Substitutions in a minibinder against a Gemmatimonadales LytR C-terminal domain-containing protein

The target is the LytR C-terminal domain-containing protein of a Gemmatimonadales bacterium.

Target sequence: MALLARRSPEPPRSATPAIPEPGRRITVEVLNGTPRPGAARAGTRLLRRRGIDVVFYGNADSAVSATEIIVRRGETARGREVRAALGVGRIVLATDTLRRVDVSVVLGPDFTPAGEFYP

Starting binder sequence: MLEDGIYYATLEYNGKTYDVEVEIEDDDVVDVILDDGPYRVYRPQKDDDTVFSFFDIYGEPYKIIID

Structure prediction before any mutation:
């Protein structure tokens, strides 16, 4: 949505009540790099339940062989926090200031949704 | 009370309207679905049976009207 692509207003808004502080958390996008539909939604629900601010989820541009946790902005410690919450993935530094998130998670076949089990 | 699922809706922002889809879970809006996928909404509030307000990640206010 083009409206969400705008930067935060530079000056504080006067008379604004308690505004959420979205920049206080590591912001994440979750992308499905597997052939399995629904993996990104499952990963998003898992991460949100564990306190990670997943802003967007969708499909990756291409499949991956294993889950990647790509640090786009800031310290690699952000990747470690996300990896701890997800339980899988290798941390990669690939800075890209055009993205609106701190970390991109590209889910690979090694991701198995917790609590959802097919015998 | 709305069943969990995806609904067509009208999004209002800055006096403009947009045709979107939204995901409802537990009688709240959880994501707004745009051309590239779902985006999280923040602090959603049910204002009426089919009307919700919420904020984006930057704190900008939005209104959703379920079609």
């Amino acid at each position: 949505m083009a409206l969400l692509a705008r930067r935060s207003p530079e000056p504080p808004r006067s008379a604004t009540p308690a505004i959420p502080e979205p920049g206080r958390r590591i912001t994440v996008e979750v992308l499905n790099g597997t052939p399995r539909p629904g993996a990104a939604r499952a990963g998003t629900r898992l991460l949100r339940r564990r306190g990670i601010d997943v802003v967007f989820y969708g499909n990756a541009d291409s499949a991956v062989s294993a889950t990647e946790i790509i640090v786009r902005r800031g310290e690699t410690a952000r990747g470690r926090e996300v990896r701890a919450a997800l339980g899988v993935g290798r941390i990669v530094l690939a800075t890209d200031t055009l993205r609106r998130v701190d970390v991109s998670v590209v889910l690979g076949p090694d991701f198995t949704p917790a609590g959802e089990f097919y015998p | 009370m709305l069943e969990d699922g995806i609904y067509y809706a009208t999004l209002e922002y800055n006096g403009k309207t947009y045709d979107v889809e939204v995901e409802i879970e537990d009688d709240d809006v959880v994501d707004v679905i745009l051309d590239d996928g779902p985006y999280r909404v923040y602090r959603p509030q049910k204002d009426d049976d089919t009307v919700f307000s919420f904020f984006d990640i930057y704190g900008e206010p939005y209104k959703i009207i379920i079609d």

Structures and outcomes are computed rather than measured, with each effect drawn from a comparison of predicted interfaces.

1. The first design makes R43→L in the starting binder, which is the parent until a better design replaces it. R43 lies in a loop and has no stable contact with the target. Computed binding is essentially unchanged, and the substitution is not kept. The binder shifts and the leucine meets target A18, a small hydrophobic contact that apparently adds little.

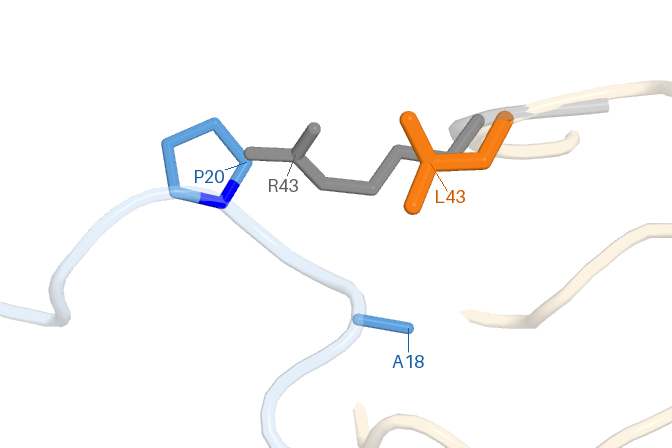
R43→L beside target A18 and P20, with the old side chain in gray, the new one in orange and target residues in blue. Here and below, any dashes link polar atoms that lie close in one sampled model; the description keeps to bonds found in a majority of the models.

2. Y13→I replaces a strand 1 tyrosine that only grazes target L3. The predicted effect is negative. The binder can no longer be placed reliably on the target. So slight a contact hardly explains this, and the ring may instead support the binder's own fold.

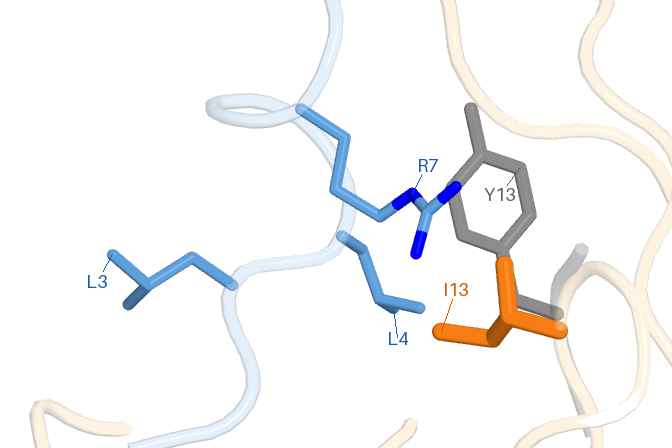
Y13→I, with target L3, L4 and R7.

3. In strand 7, I64→A shortens a side chain that has no consistent target contact. Computed binding goes up sharply, and this design becomes the parent. The alanine has no steady partner either, so contacts do not explain the gain; an indirect effect through the binder's sheet is possible.

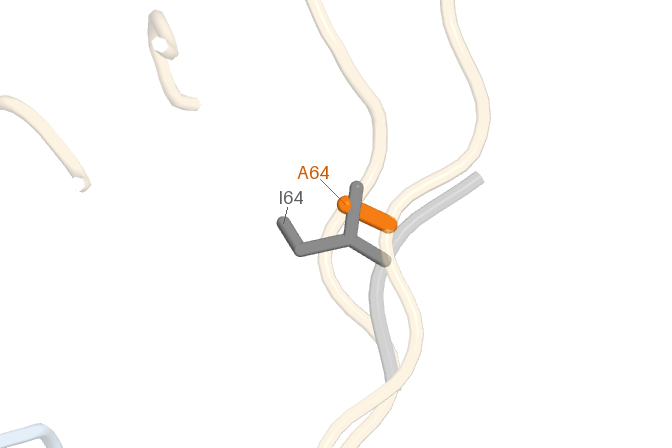
I64→A, with no target residue near enough to be drawn.

4. This design combines E23→D in strand 2 with I57→L in a loop. Binder E23 forms salt bridges with target R41 and R45 and a hydrogen bond with target Y57, while binder I57 rests against target T27 and V55. The predicted effect is positive, and both substitutions pass into the parent. D23 keeps both salt bridges without the hydrogen bond, L57 touches only V55, and binder L34 gains contact with target L4. The shorter acid seems sufficient for the arginine pair, but neither substitution can be credited alone.

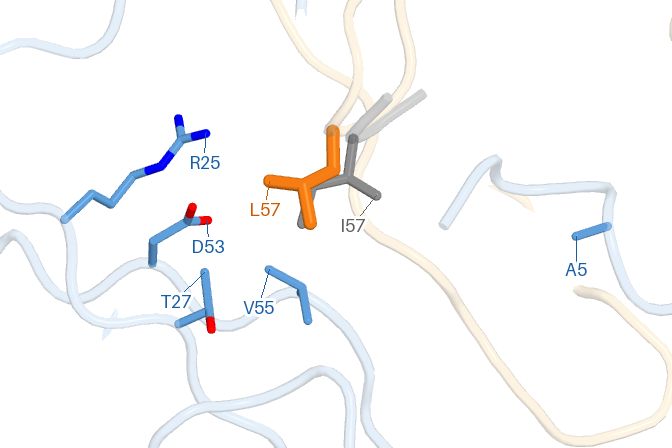
I57→L, with target A5, R25, T27, D53 and V55.

5. Y39→I changes a strand 4 residue that lies against target F56. Computed binding goes down steeply. The isoleucine touches both F56 and target L3, and binder Y62 gains a hydrogen bond to the L3 backbone, so no lost partner accounts for the drop. A short, branched side chain may fill this space less well than a longer one.

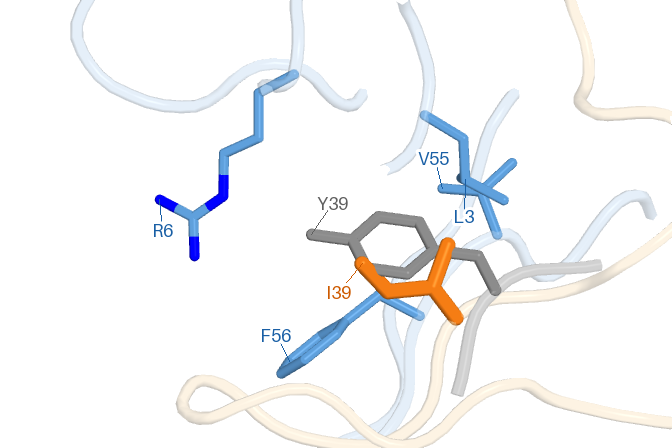
Y39→I, with target L3, R6, V55 and F56.

6. D36→S alters a loop aspartate that pairs with target R6 and contacts target F56. The predicted effect is negative. Serine merely brushes F56 and the binder moves, its Y58 gaining a hydrogen bond to target R100 while its Y62 leaves target L3 and L4. The lost salt bridge and packing probably outweigh the new bond.

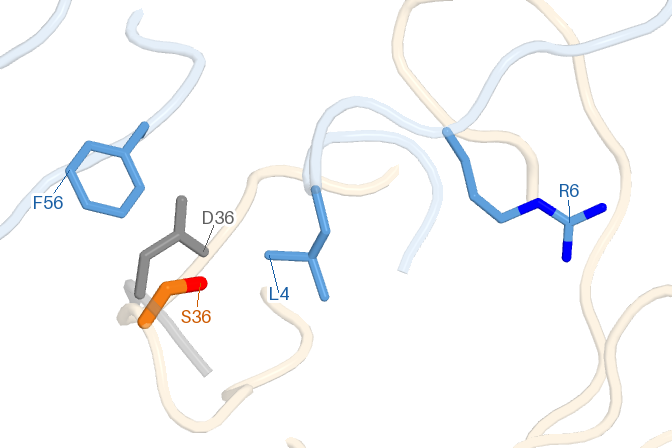
D36→S, with target L4, R6 and F56.

7. Y13→W and D31→E are made together. In this parent Y13 has no steady target contact, and D31, in strand 3, forms a salt bridge with target R48. Computed binding falls far below that of the parent, and no dependable bound arrangement emerges. The larger ring could strain the fold, or the longer acid could misplace its charge; this design cannot separate the two.

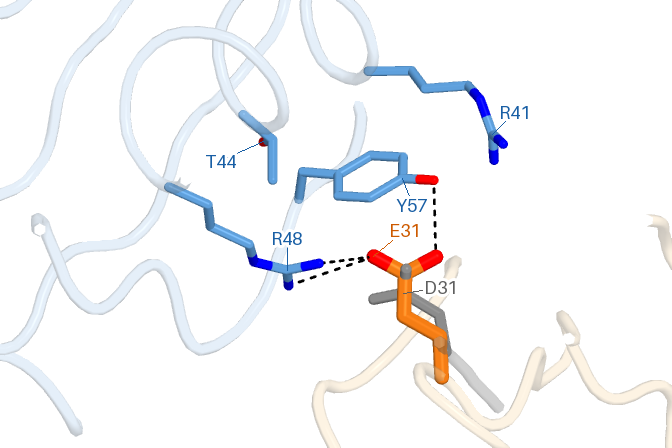
D31→E, with target R41, T44, R48 and Y57.

8. Y62→R replaces the strand 7 tyrosine that sits against target L3 and L4. Computed binding goes down. The arginine finds no lasting partner, and the salt bridge from binder D36 to target R6 also disappears. A positive side chain is probably a poor match for leucines on a helix that carries its own arginines.

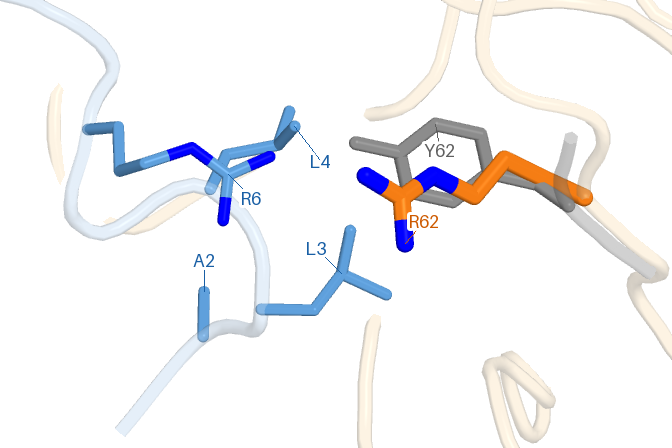
Y62→R, with target A2, L3, L4 and R6.

9. In strand 6, D56→I exchanges an aspartate that makes only glancing contact with target I19. The predicted effect is strongly negative. The isoleucine makes no stable contact, and the binder shifts, separating its L34, D36 and Y62 from target L4, R6 and L3, respectively. The aspartate may help position the binder against the target's N-terminal helix.

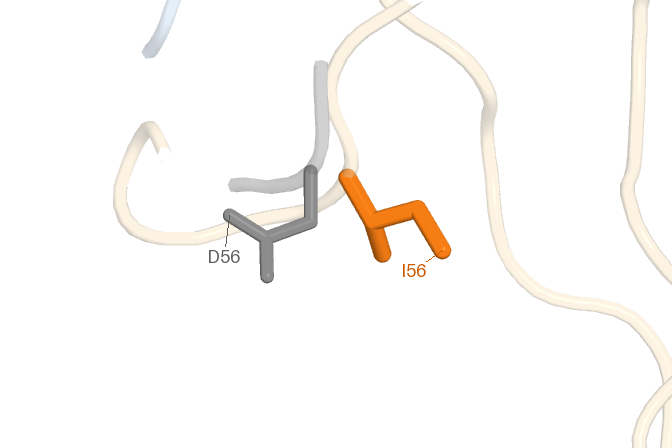
D56→I, with the old binder laid onto the new pose and no target residue close enough to be drawn.

10. This design pairs L34→Y in strand 3 with Y42→A in a loop. L34 contacts target L4, while Y42 packs against target D53 and hydrogen-bonds to it. Computed binding goes down by a wide margin, leaving the binder's position uncertain. Removing the D53 contact is a plausible cause, although added bulk at position 34 may also contribute.

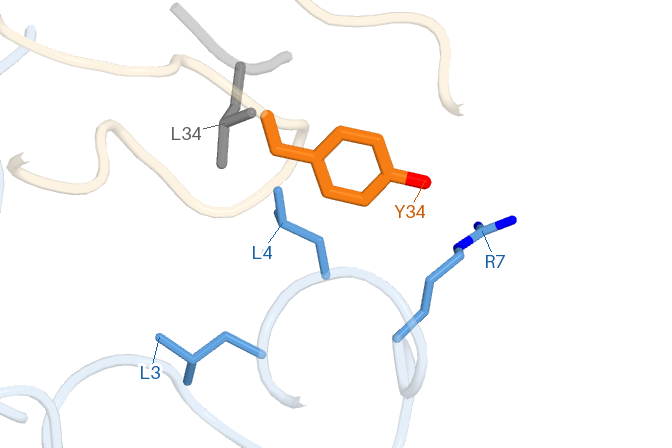
L34→Y, with target L3, L4 and R7.

11. R40→F changes a strand 4 arginine that forms a salt bridge with target D53 and a backbone hydrogen bond with target V55. It also packs against V55 and target R48, despite the latter's like charge. The predicted effect is large and negative, and the complex has no well-defined arrangement. Phenylalanine removes the repulsion, but it cannot pair with D53, and its rigid ring may fit this polar site poorly.

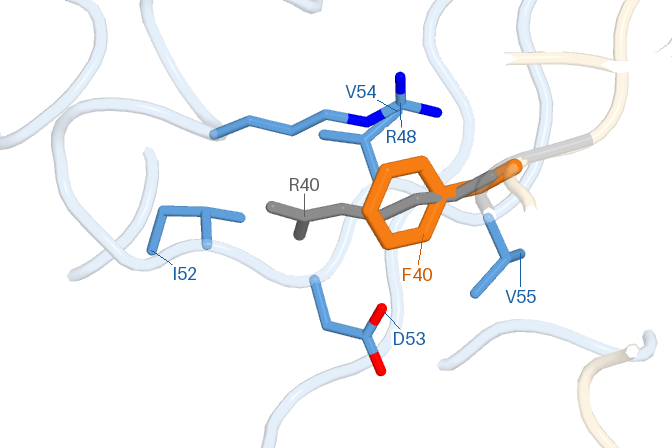
R40→F, with target R48, I52, D53, V54 and V55.

12. Y42→F removes the hydroxyl from the loop tyrosine that hydrogen-bonds to and rests on target D53. Computed binding drops sharply, with no reliable placement of the binder. Because the ring is retained, the result points to the hydroxyl's bond with D53 as the important feature. The same loss could explain design 10.

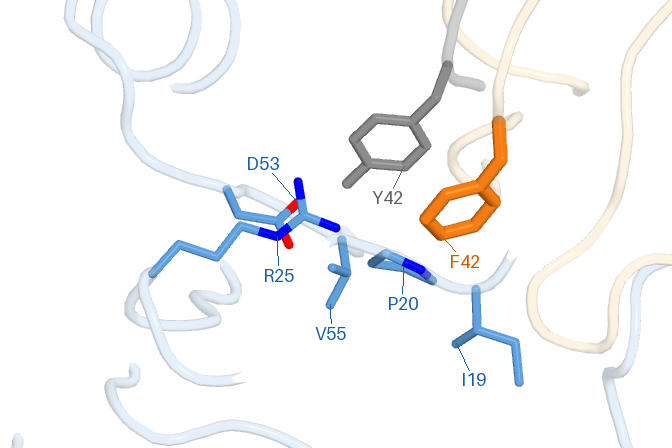
Y42→F, with target I19, P20, R25, D53 and V55.

13. P38→A replaces a strand 4 proline that touches target Y57 and shares a backbone hydrogen bond with it. Computed binding goes up, making this design the parent. Alanine preserves both interactions, while binder L34 loses contact with target L4. No new contact explains the gain, but alanine may let the strand adopt a more regular geometry for pairing with the target.

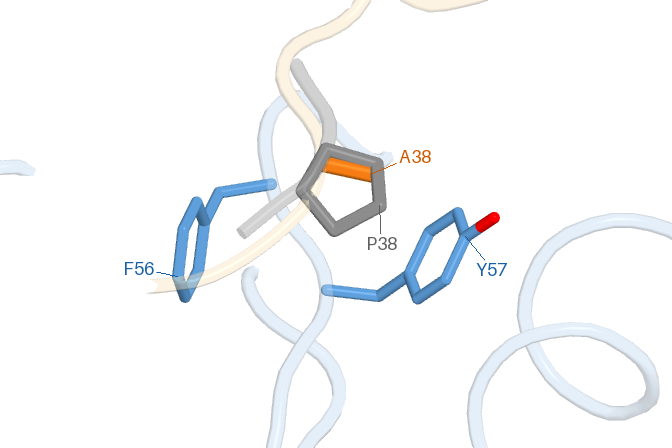
P38→A, with target F56 and Y57.

14. Y39→R replaces the strand 4 tyrosine, which in this parent contacts target L3, R6 and F56. The predicted effect is neutral, and the parent keeps tyrosine. Arginine packs against L3 and F56 and hydrogen-bonds to the backbone of target L3 and A5. Set beside isoleucine, tested in an earlier parent, this suggests that reach and shape matter more here than aromaticity.

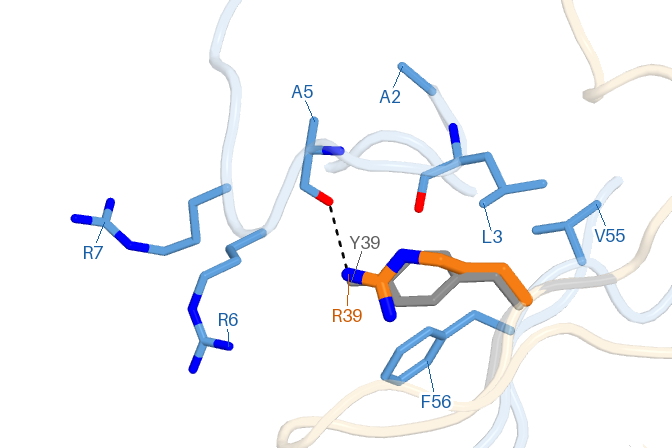
Y39→R, with target A2, L3, A5, R6, R7, V55 and F56.

15. R40→Q puts a neutral amide in place of the arginine that pairs with target D53, contacts target R48 and V55, and lies near target R25. Computed binding goes down. Glutamine keeps the packing and the backbone bond to V55 but lacks the salt bridge. The binder shifts: its Y42 leaves D53 and its L57 leaves V55, while its Y13 and Y18 reach target L3 and its V32 reaches target L4. Together with R40→F, this suggests that the charge pair with D53 anchors the binder.

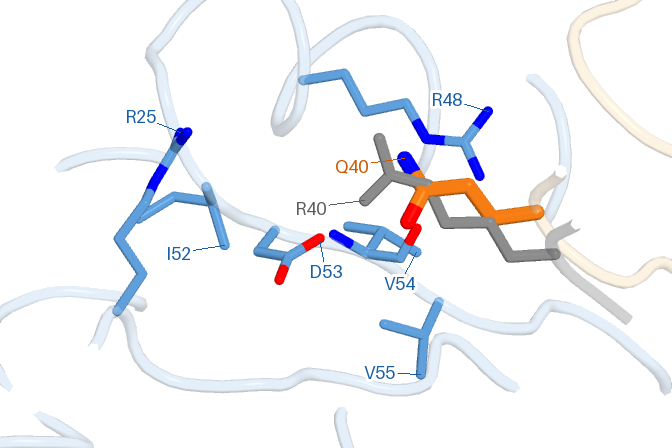
R40→Q, with target R25, R48, I52, D53, V54 and V55.

16. L11→K in strand 1 accompanies D35→N in a loop. L11 has no regular target contact, whereas D35 forms a salt bridge with target R7. The pair has a negative predicted effect. The binder moves, and neither new residue engages the target steadily. Both substitutions make the binder less negative, which may disfavor an arginine-rich surface, and lysine could also disturb the fold.

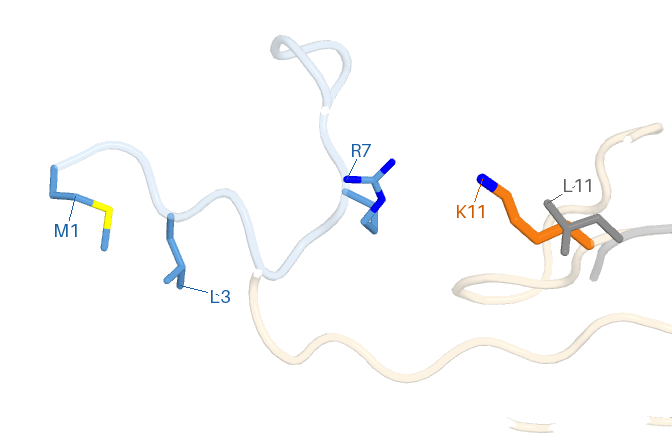
L11→K, with target M1, L3 and R7.

17. D35→I and D36→E change adjacent loop residues. D35 pairs with target R7, and D36 in this parent only skims target F56 and G58. Computed binding stays about level, so the parent is retained. The isoleucine has no stable contact, while the glutamate packs against F56. Either the R7 salt bridge is dispensable or E36 compensates for its loss.

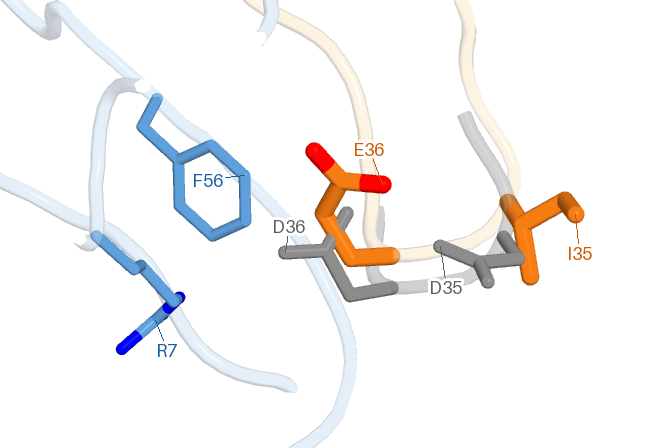
D35→I and D36→E, with target R7 and F56.

The best design overall is design 13, which carries E23→D, P38→A, I57→L and I64→A. Its computed binding is far above that of the starting binder, and its interface is predicted with confidence.

Final binder sequence: MLEDGIYYATLEYNGKTYDVEVDIEDDDVVDVILDDGAYRVYRPQKDDDTVFSFFDLYGEPYKAIID

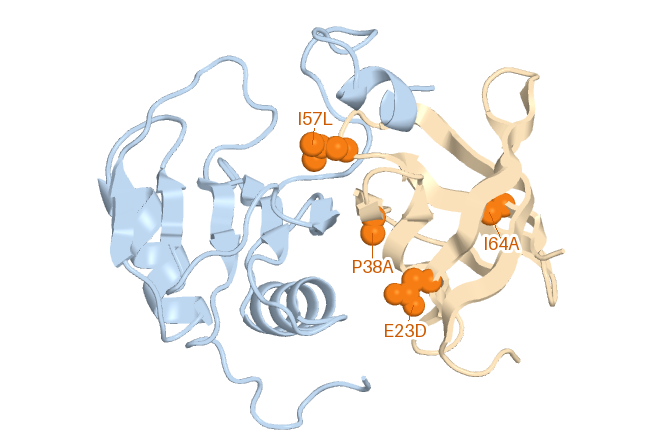
The whole final complex, with the target in pale blue, the binder in pale orange and the side chains that differ from the start as orange spheres.

The predictions favor a binder that pairs strand 4 with the target backbone, joining binder positions 38 and 40 to target Y57 and V55. Alanine is preferred to proline at 38. The clearest side-chain requirement centers on target D53, which takes a salt bridge from binder R40 and a hydrogen bond from binder Y42. Position 39 appears to need a long side chain spanning target L3 and F56, with tyrosine and arginine serving about equally.

Around this center, the favored design sets acids against target arginines: binder D23 meets R41 and R45, E25 meets R45, and D31 meets R48, although none of these charges is tested alone. Binder L57 covers target V55, while binder Y62 and D56 engage the target's N-terminal helix. An acid is preferred to serine at binder position 36, whereas positions 35 and 43 appear more tolerant. Alanine at 64 brings a large predicted gain without steady target contact.

The predictions argue against removing the charge of binder R40 or the hydroxyl of Y42, placing isoleucine at 13, 39 or 56, or putting arginine at 62. Extra contacts with the target's N-terminal leucines do not restore computed binding when the interactions with target D53 are lost.